User: How does this antibody Fv sit on its target, the putative Se/S carrier protein-like domain-containing protein from Vagococcus?

Target: MNEYYLLSFDSTHQAIKSETLLKGTDYTFRLIPTPGEITAGCGLTLKTEQDVHAIVDFLKERSITWHGLYQVISESGTKVYQEIK

Starting design: VH: EVQLVESGPALVKPTQTLTLTCSFSGFSLSTDVVIVSWIRQPPGKALEWLALILNYYDFDYITYSSSLKTRLTISKDTSKSQVVLTMTNMDPVDTATYYCARDILDTETSAGGFELWGRGTLVTVSS VL: QPVLTQPPSASGTPGQRVTISCSGSSSNRISSGVSWYQQVPGTAPKLLIYGNSIRPSGVPDRFSGSKSATSASLAISGLQSEDEADYYCAAEDSSLGDTRVFGGGTKLTVL

Co-folded model of the target and the binder:
């Protein structure tokens, strides 16, 4: 695995609600402790290896907001965190 | 029925460490995602939030009041359905009723609020 | 430190509408979710409103909440003698690692 996405939240409640909604779908994801390399308002961050834009669109339709969206790429054993739109 | 009950000493001497236990029923730390906070209220004064613990499947997330964080430790005992608060170096100004409370996890919103409170336990720190 | 400011007291007569304000030192934090609590002396607080305006099950609809950019309001219509209590607002502060803050409280007297 050399690429995955992170979605950070402003509150724990936003993160937990996102999980509850996504568990009703076939999307693959998990909540993880927020990495120190990204910005967030809480200690929970969504991680996924699948197309993150599908997850973001699903959450937007349900009025969920988030803090930031990141792509994580492994290059020569070094992780690069890039904020995306 | 869902309940939270605080327990601990009614009287503590200055400099001692306070240990409070929040026991709950009607939900389980082994299966449920829950957020539990400790809040205190000195007699005749306002509510003051102290700490929370999020019981999340694979890990816990803990946050403390910034002004008290060096004195506070929150932990859990999953098998006993308990959350424990420890507060070091007690002083007479720490005399208060101490509450534990469960935060709401509403699937219709991403908003929080203390939906369920224990009845509180008065802790007096002697002078 | 985040501060939520409430008037220290409010009053009204039975049947009136009373409002209690809650204002923060940072508008971003107060707008992310204000909750309101009623505390009858000698008892634990009870949740009245969360998410600025949502009533949990069992709270009468004469209690309502609203917000603007920098403040929130609790309104009590059809004031009753039983409404005499202390009222607190609270908010989450995402800039401080998901901490909580309470307002100083408002003592409501029913005349």
């Amino acid at each position: 695995m050399n690429e995955y996405y992170l979605l950070s939240f402003d509150s724990t409640h936003q993160a937990i609600k996102s999980e509850t909604l996504l568990k009703g779908t076939d999307y693959t994801f998990r909540l993880i402790p927020t990495p120190g390399e990204i910005t967030a308002g809480c200690g929970l961050t969504l991680k996924t290896e699948q197309d993150v834009h599908a997850i973001v669109d699903f959450l937007k339709e349900r009025s969920i907001t988030w803090h930031g969206l990141y792509q994580v790429i492994s290059e020569s054993g070094t992780k690069v965190y890039q904020e995306i739109k | 029925e869902v309940q939270l009950v605080e327990s601990g000493p009614a009287l503590v001497k200055p400099t001692q460490t306070l240990t409070l236990t929040c026991s709950f029923s009607g939900f389980s730390l082994s299966t449920d995602v829950v957020i539990v906070s400790w809040i205190r209220q000195p007699p005749g004064k306002a509510l003051e939030w102290l700490a929370l613990i999020l019981n999340y499947y694979d890990f816990d997330y803990i946050t403390y009041s910034s002004s008290l964080k060096t004195r506070l430790t929150i932990s859990k005992d999953t098998s006993k359905s308990q959350v424990v608060l420890t507060m070091t170096n007690m002083d007479p100004v720490d005399t208060a009723t101490y509450y534990c409370a469960r935060d709401i996890l509403d699937t219709e919103t991403s908003a929080g609020g203390f939906e369920l409170w224990g009845r509180g336990t008065l802790v007096t720190v002697s002078s | 430190q985040p501060v939520l400011t409430q008037p220290p007291s409010a009053s009204g007569t039975p049947g009136q509408r009373v409002t209690i304000s809650c204002s923060g030192s940072s508008s971003n934090r107060i707008s992310s979710g204000v909750s309101w609590y009623q505390q009858v002396p000698g008892t634990a607080p009870k949740l009245l409103i969360y998410g600025n305006s949502i009533r949990p099950s069992g709270v009468p609809d004469r209690f309502s909440g609203s917000k603007s950019a920098t403040s929130a309001s609790l309104a009590i219509s059809g004031l009753q003698s039983e409404d005499e209590a202390d009222y607190y607002c609270a908010a989450e502060d995402s800039s401080l690692g998901d901490t909580r803050v309470f307002g100083g409280g408002t003592k409501l007297t029913v005349l």

Advisor: Its heavy chain (HC) covers a hydrophobic patch around target I16, L31 and L44, while HC D103 hydrogen-bonds to target H13. On the light chain (LC), D98 hydrogen-bonds to target T12. Numbering is sequential along each chain. Every structure and binding outcome here comes from computation, not experiment.

User: What comes of changing HC T to W at position 109, S to Q at 110 and G to S at 112?

Advisor: The variant ranks lower, with no reliable pose. HC S110 rests against target H13 and Q14 in the parent sequence, so three larger residues may crowd this loop.

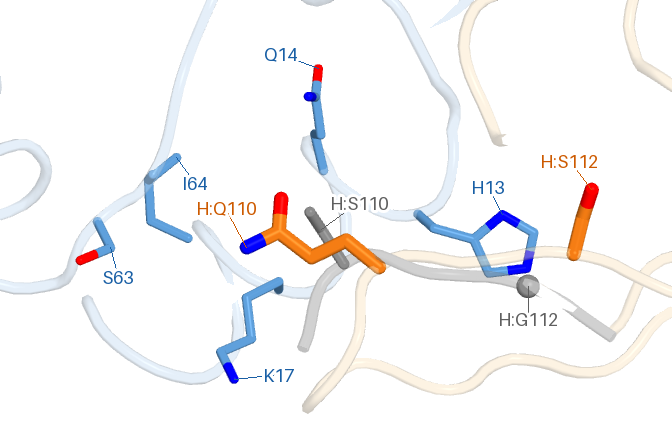
HC S to Q at 110 and G to S at 112 near target H13 and Q14, with old side chains gray, new ones orange and target residues blue. These views use one predicted model apiece and draw its polar contacts as dashes; the text counts only contacts that most of the models share.

User: What about HC Y to H at position 56, S to G at 110 and A to V at 111, with LC G to P at 97?

Advisor: Computed binding goes up, and this becomes the parent sequence. HC H56 keeps the tyrosine's hydrogen bond to target E19, while HC L54 takes up contact with target I16. HC G110 trades packing for a backbone hydrogen bond to target Q14, perhaps through glycine's flexibility. HC V111 and LC P97 only graze the target, though no change is isolated.

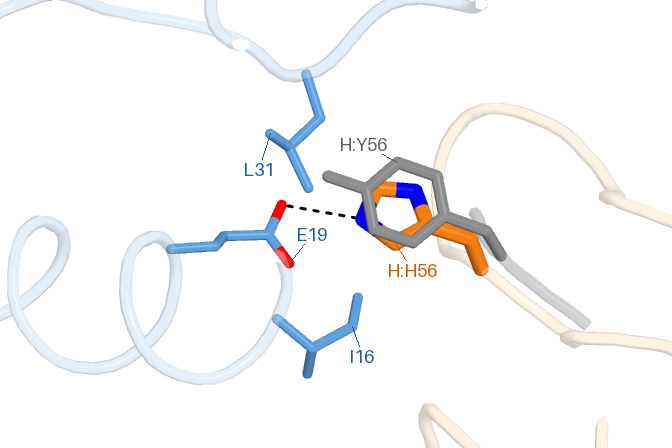
HC Y to H at 56 beside target I16, E19 and L31.

User: And HC V to F at position 33, L to P at 105 and E to D at 108, with LC E to F at 92?

Advisor: This ranks far lower and cannot be placed with confidence. HC V33 and L105 both lie against target I16 in the parent sequence. Phenylalanine may overfill that space, and proline may distort the loop.

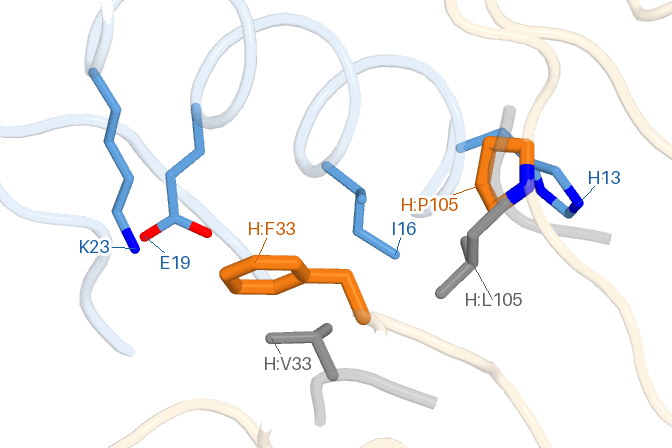
HC L to P at 105 and V to F at 33 around target I16.

User: How about HC Y to W at position 61, D to S at 103 and G to R at 112, with LC R to Y at 29?

Advisor: Computed binding goes down sharply, leaving the pose uncertain. Serine may not reach target H13 as HC D103 does, and tryptophan may fit poorly where HC Y61 meets target G43 and L44.

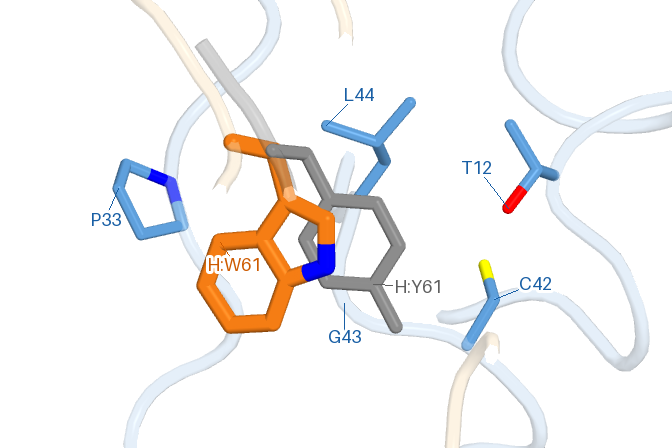
HC Y to W at 61 near target G43 and L44.

User: Suppose HC changes L to V at position 54, V to Y at 111 and G to I at 112?

Advisor: That variant ranks much lower, without a dependable pose. HC L54 spans target I16 and L44, which valine may be too short to do. The other changes add bulk near target H13.

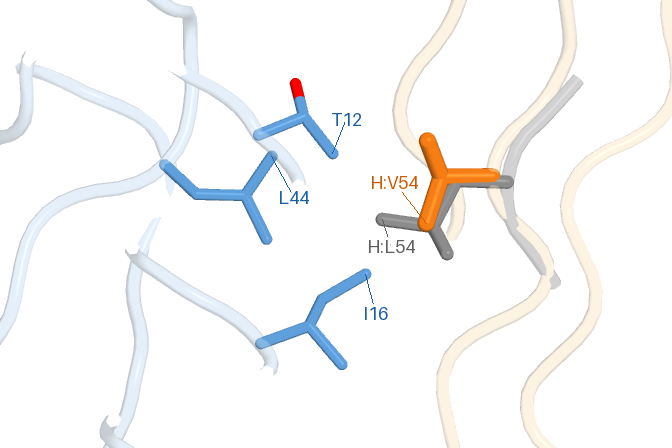
HC L to V at 54 among target T12, I16 and L44.

User: What do HC N to H at position 55 and T to R at 109 do?

Advisor: The pair ranks higher and is carried forward, though the contacts don't explain why. HC H55 has no stable partner, and HC R109 brushes target Q14 and K17 as threonine does. LC P97 settles against target G41, while HC L54 and Y57 lose packing.

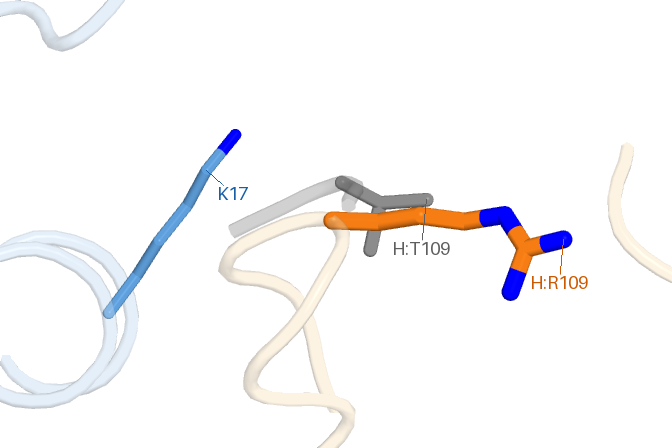
HC T to R at 109 near target K17.

User: And HC D to N at position 103, R to K at 109 and G to R at 112, with LC D to G at 98?

Advisor: Computed binding goes down steeply, and no convincing pose emerges. Glycine removes the LC D98 side chain, which links target T12 and the G43 backbone. HC N103 also lacks the charge that may suit target H13.

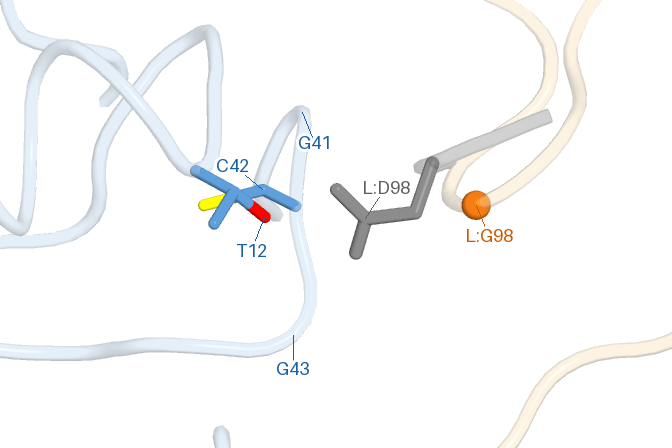
LC D to G at 98 near target T12 and G43, with the variant overlaid on the earlier pose.

User: What about HC D to S at position 32, with LC S to H at 32 and T to V at 99?

Advisor: This ranks higher and becomes the parent sequence. LC H32 hydrogen-bonds to the backbone of target D10, where the shorter serine makes no lasting contact. That plausibly helps, although the other changes, both off the interface, could act indirectly.

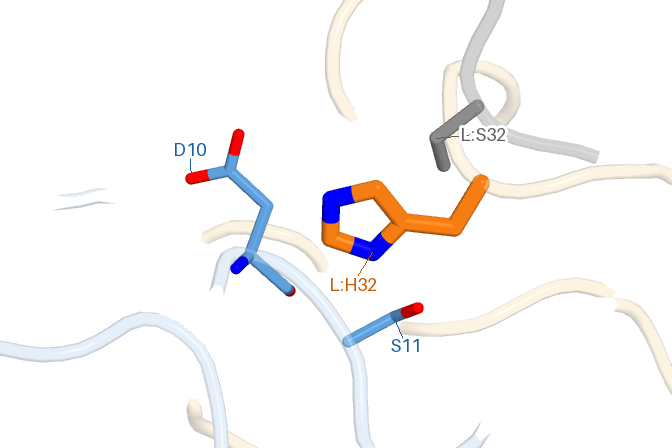
LC S to H at 32 beside target D10 and S11.

User: How do HC D to S at position 103 and G to D at 112 fare with LC D to V at 98?

Advisor: They rank far lower. The antibody sits differently: both HC positions lose target H13, and LC V98 makes a backbone hydrogen bond to target E19 instead of holding T12. The original aspartates may help set the orientation.

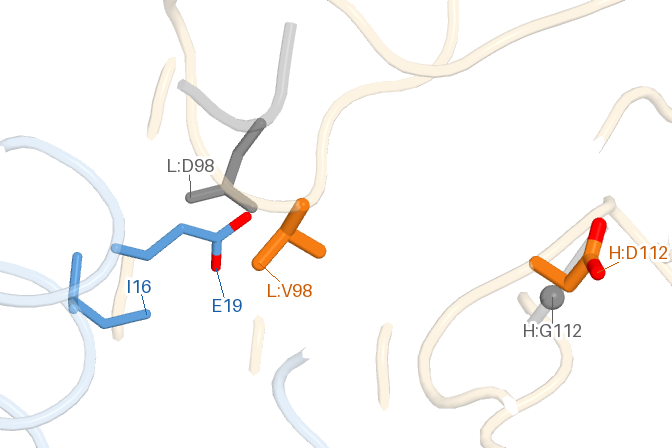
LC D to V at 98 and HC G to D at 112 near target I16 and E19, with the old binder overlaid on the new pose.

User: And HC Y to E at position 57 with G to R at 110?

Advisor: Computed binding goes down greatly. HC E57 forms a salt bridge with target K23, and HC R110 with target D10. However, HC D103 loses target H13 and HC H56 leaves target L31, suggesting that the new charge pairs cannot repay the displaced contacts.

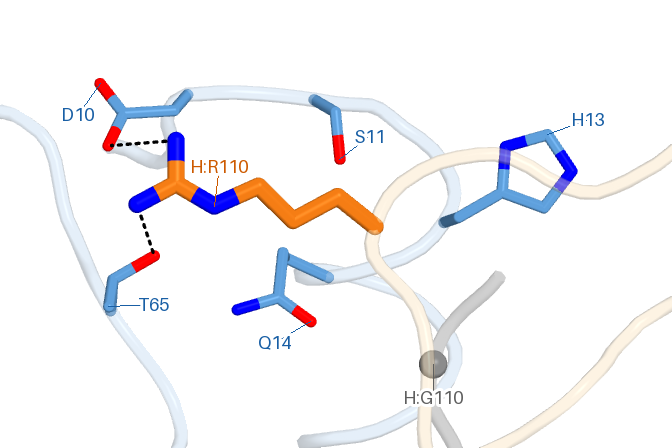
HC G to R at 110 near target D10, H13 and Q14, with the old binder overlaid on the new pose.

User: What follows from HC I to D at position 35 and G to S at 112, with LC D to Y at 98?

Advisor: The variant ranks much lower, and its placement is unresolved. Tyrosine probably cannot reproduce the hydrogen bonds of LC D98, and HC D35 may bury a charge near target T12.

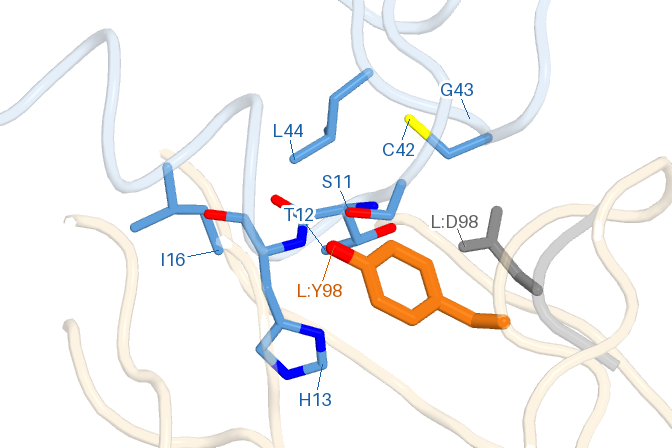
LC D to Y at 98 near target T12, C42 and G43, with the variant overlaid on the earlier pose.

User: How about HC V to I at position 36, H to N at 55 and H to Y at 56, with LC E to L at 92?

Advisor: It ranks about level, so the parent sequence stays. HC Y56 keeps the hydrogen bond to target E19 and also reaches L44, while HC E108 loses its backbone bond to target K17. Gains and losses may cancel.

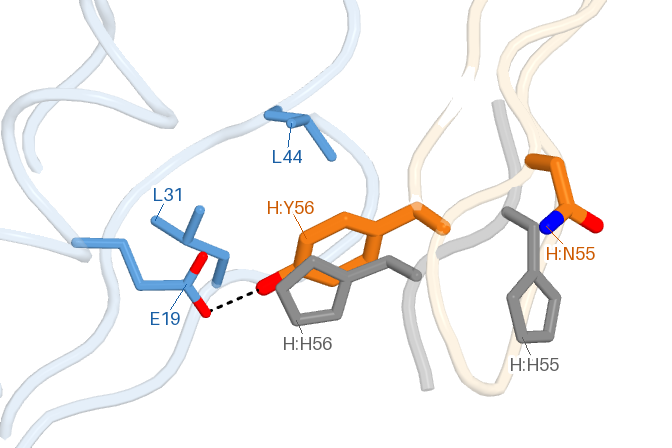
HC H to Y at 56 and H to N at 55 near target E19, L31 and L44.

User: And HC T to G at position 31, Y to V at 57 and E to D at 115, with LC R to T at 100?

Advisor: Computed binding goes up, and these changes are kept. None of the new residues holds the target steadily, so the benefit may be indirect. HC V33 gains packing against target I16 and HC Y61 against target L44, while HC H56 loses target L31.

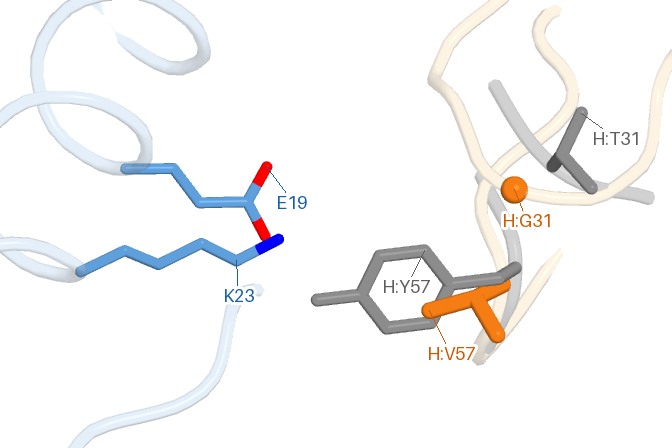
HC Y to V at 57 and T to G at 31, with target E19 and K23.

User: What about HC F to I at position 59, D to T at 103 and G to K at 110, with LC D to E at 98?

Advisor: This ranks far lower, with no trustworthy pose. The HC F59 ring covers target L31, I32, P33 and L44, a surface isoleucine probably cannot span. Both hydrogen-bonding aspartates change too, so the cause is unclear.

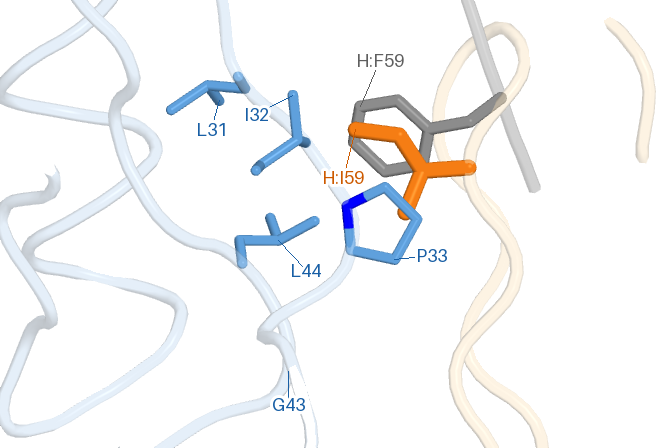
HC F to I at 59 beside target L31, I32, P33 and L44.

User: And HC Y to N at position 61, with LC H to R at 32, P to H at 97 and D to Y at 98?

Advisor: Computed binding goes down. HC N61 keeps target L44 but loses G43, and LC Y98 leans on target T12 without aspartate's hydrogen bonds. Broader packing by LC R32 and new hydrogen bonds from LC H97 and E92 apparently fail to compensate.

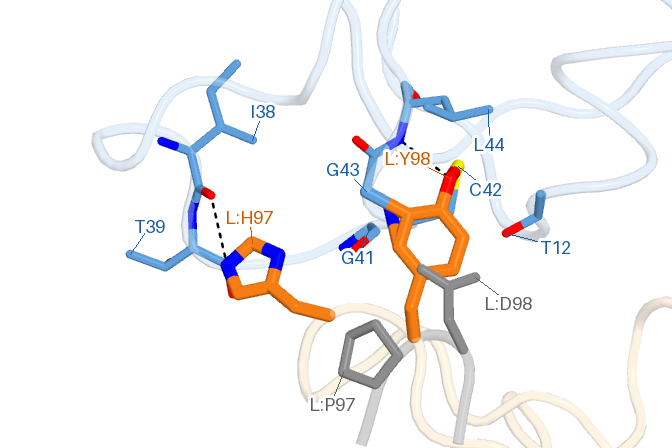
LC D to Y at 98 and P to H at 97 near target T12, G41 and G43.

User: Which design ranks highest overall?

Advisor: The variant that introduces HC V57, which ranks far higher than the start and has a confidently predicted interface. It carries HC G31, S32, H55, H56, V57, R109, G110, V111 and D115, with LC H32, P97, V99 and T100.

Final design: VH: EVQLVESGPALVKPTQTLTLTCSFSGFSLSGSVVIVSWIRQPPGKALEWLALILHHVDFDYITYSSSLKTRLTISKDTSKSQVVLTMTNMDPVDTATYYCARDILDTERGVGGFDLWGRGTLVTVSS VL: QPVLTQPPSASGTPGQRVTISCSGSSSNRISHGVSWYQQVPGTAPKLLIYGNSIRPSGVPDRFSGSKSATSASLAISGLQSEDEADYYCAAEDSSLPDVTVFGGGTKLTVL

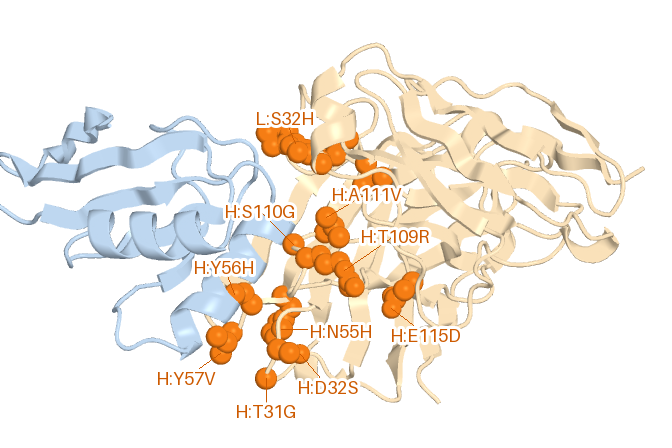
The final complex, with the target pale blue, the binder pale orange and side chains that differ from the start as orange spheres.

User: What does this target want from a binder?

Advisor: The predictions favor aromatic HC F59 and Y61 and aliphatic HC L54 around target L44, with compact HC V33 against target I16. They favor short acidic side chains at HC 103, for target H13, and LC 98, for target T12 and the G43 backbone. A hydrogen-bonding ring, histidine or tyrosine, at HC 56 suits target E19, and glycines at HC 110 and 112 suit the surface around target H13 and Q14.

They argue against replacing either aspartate, enlarging HC G112 or putting long basic residues at HC 110. Every such variant ranks lower, though each also carries other changes, so these preferences remain inferences.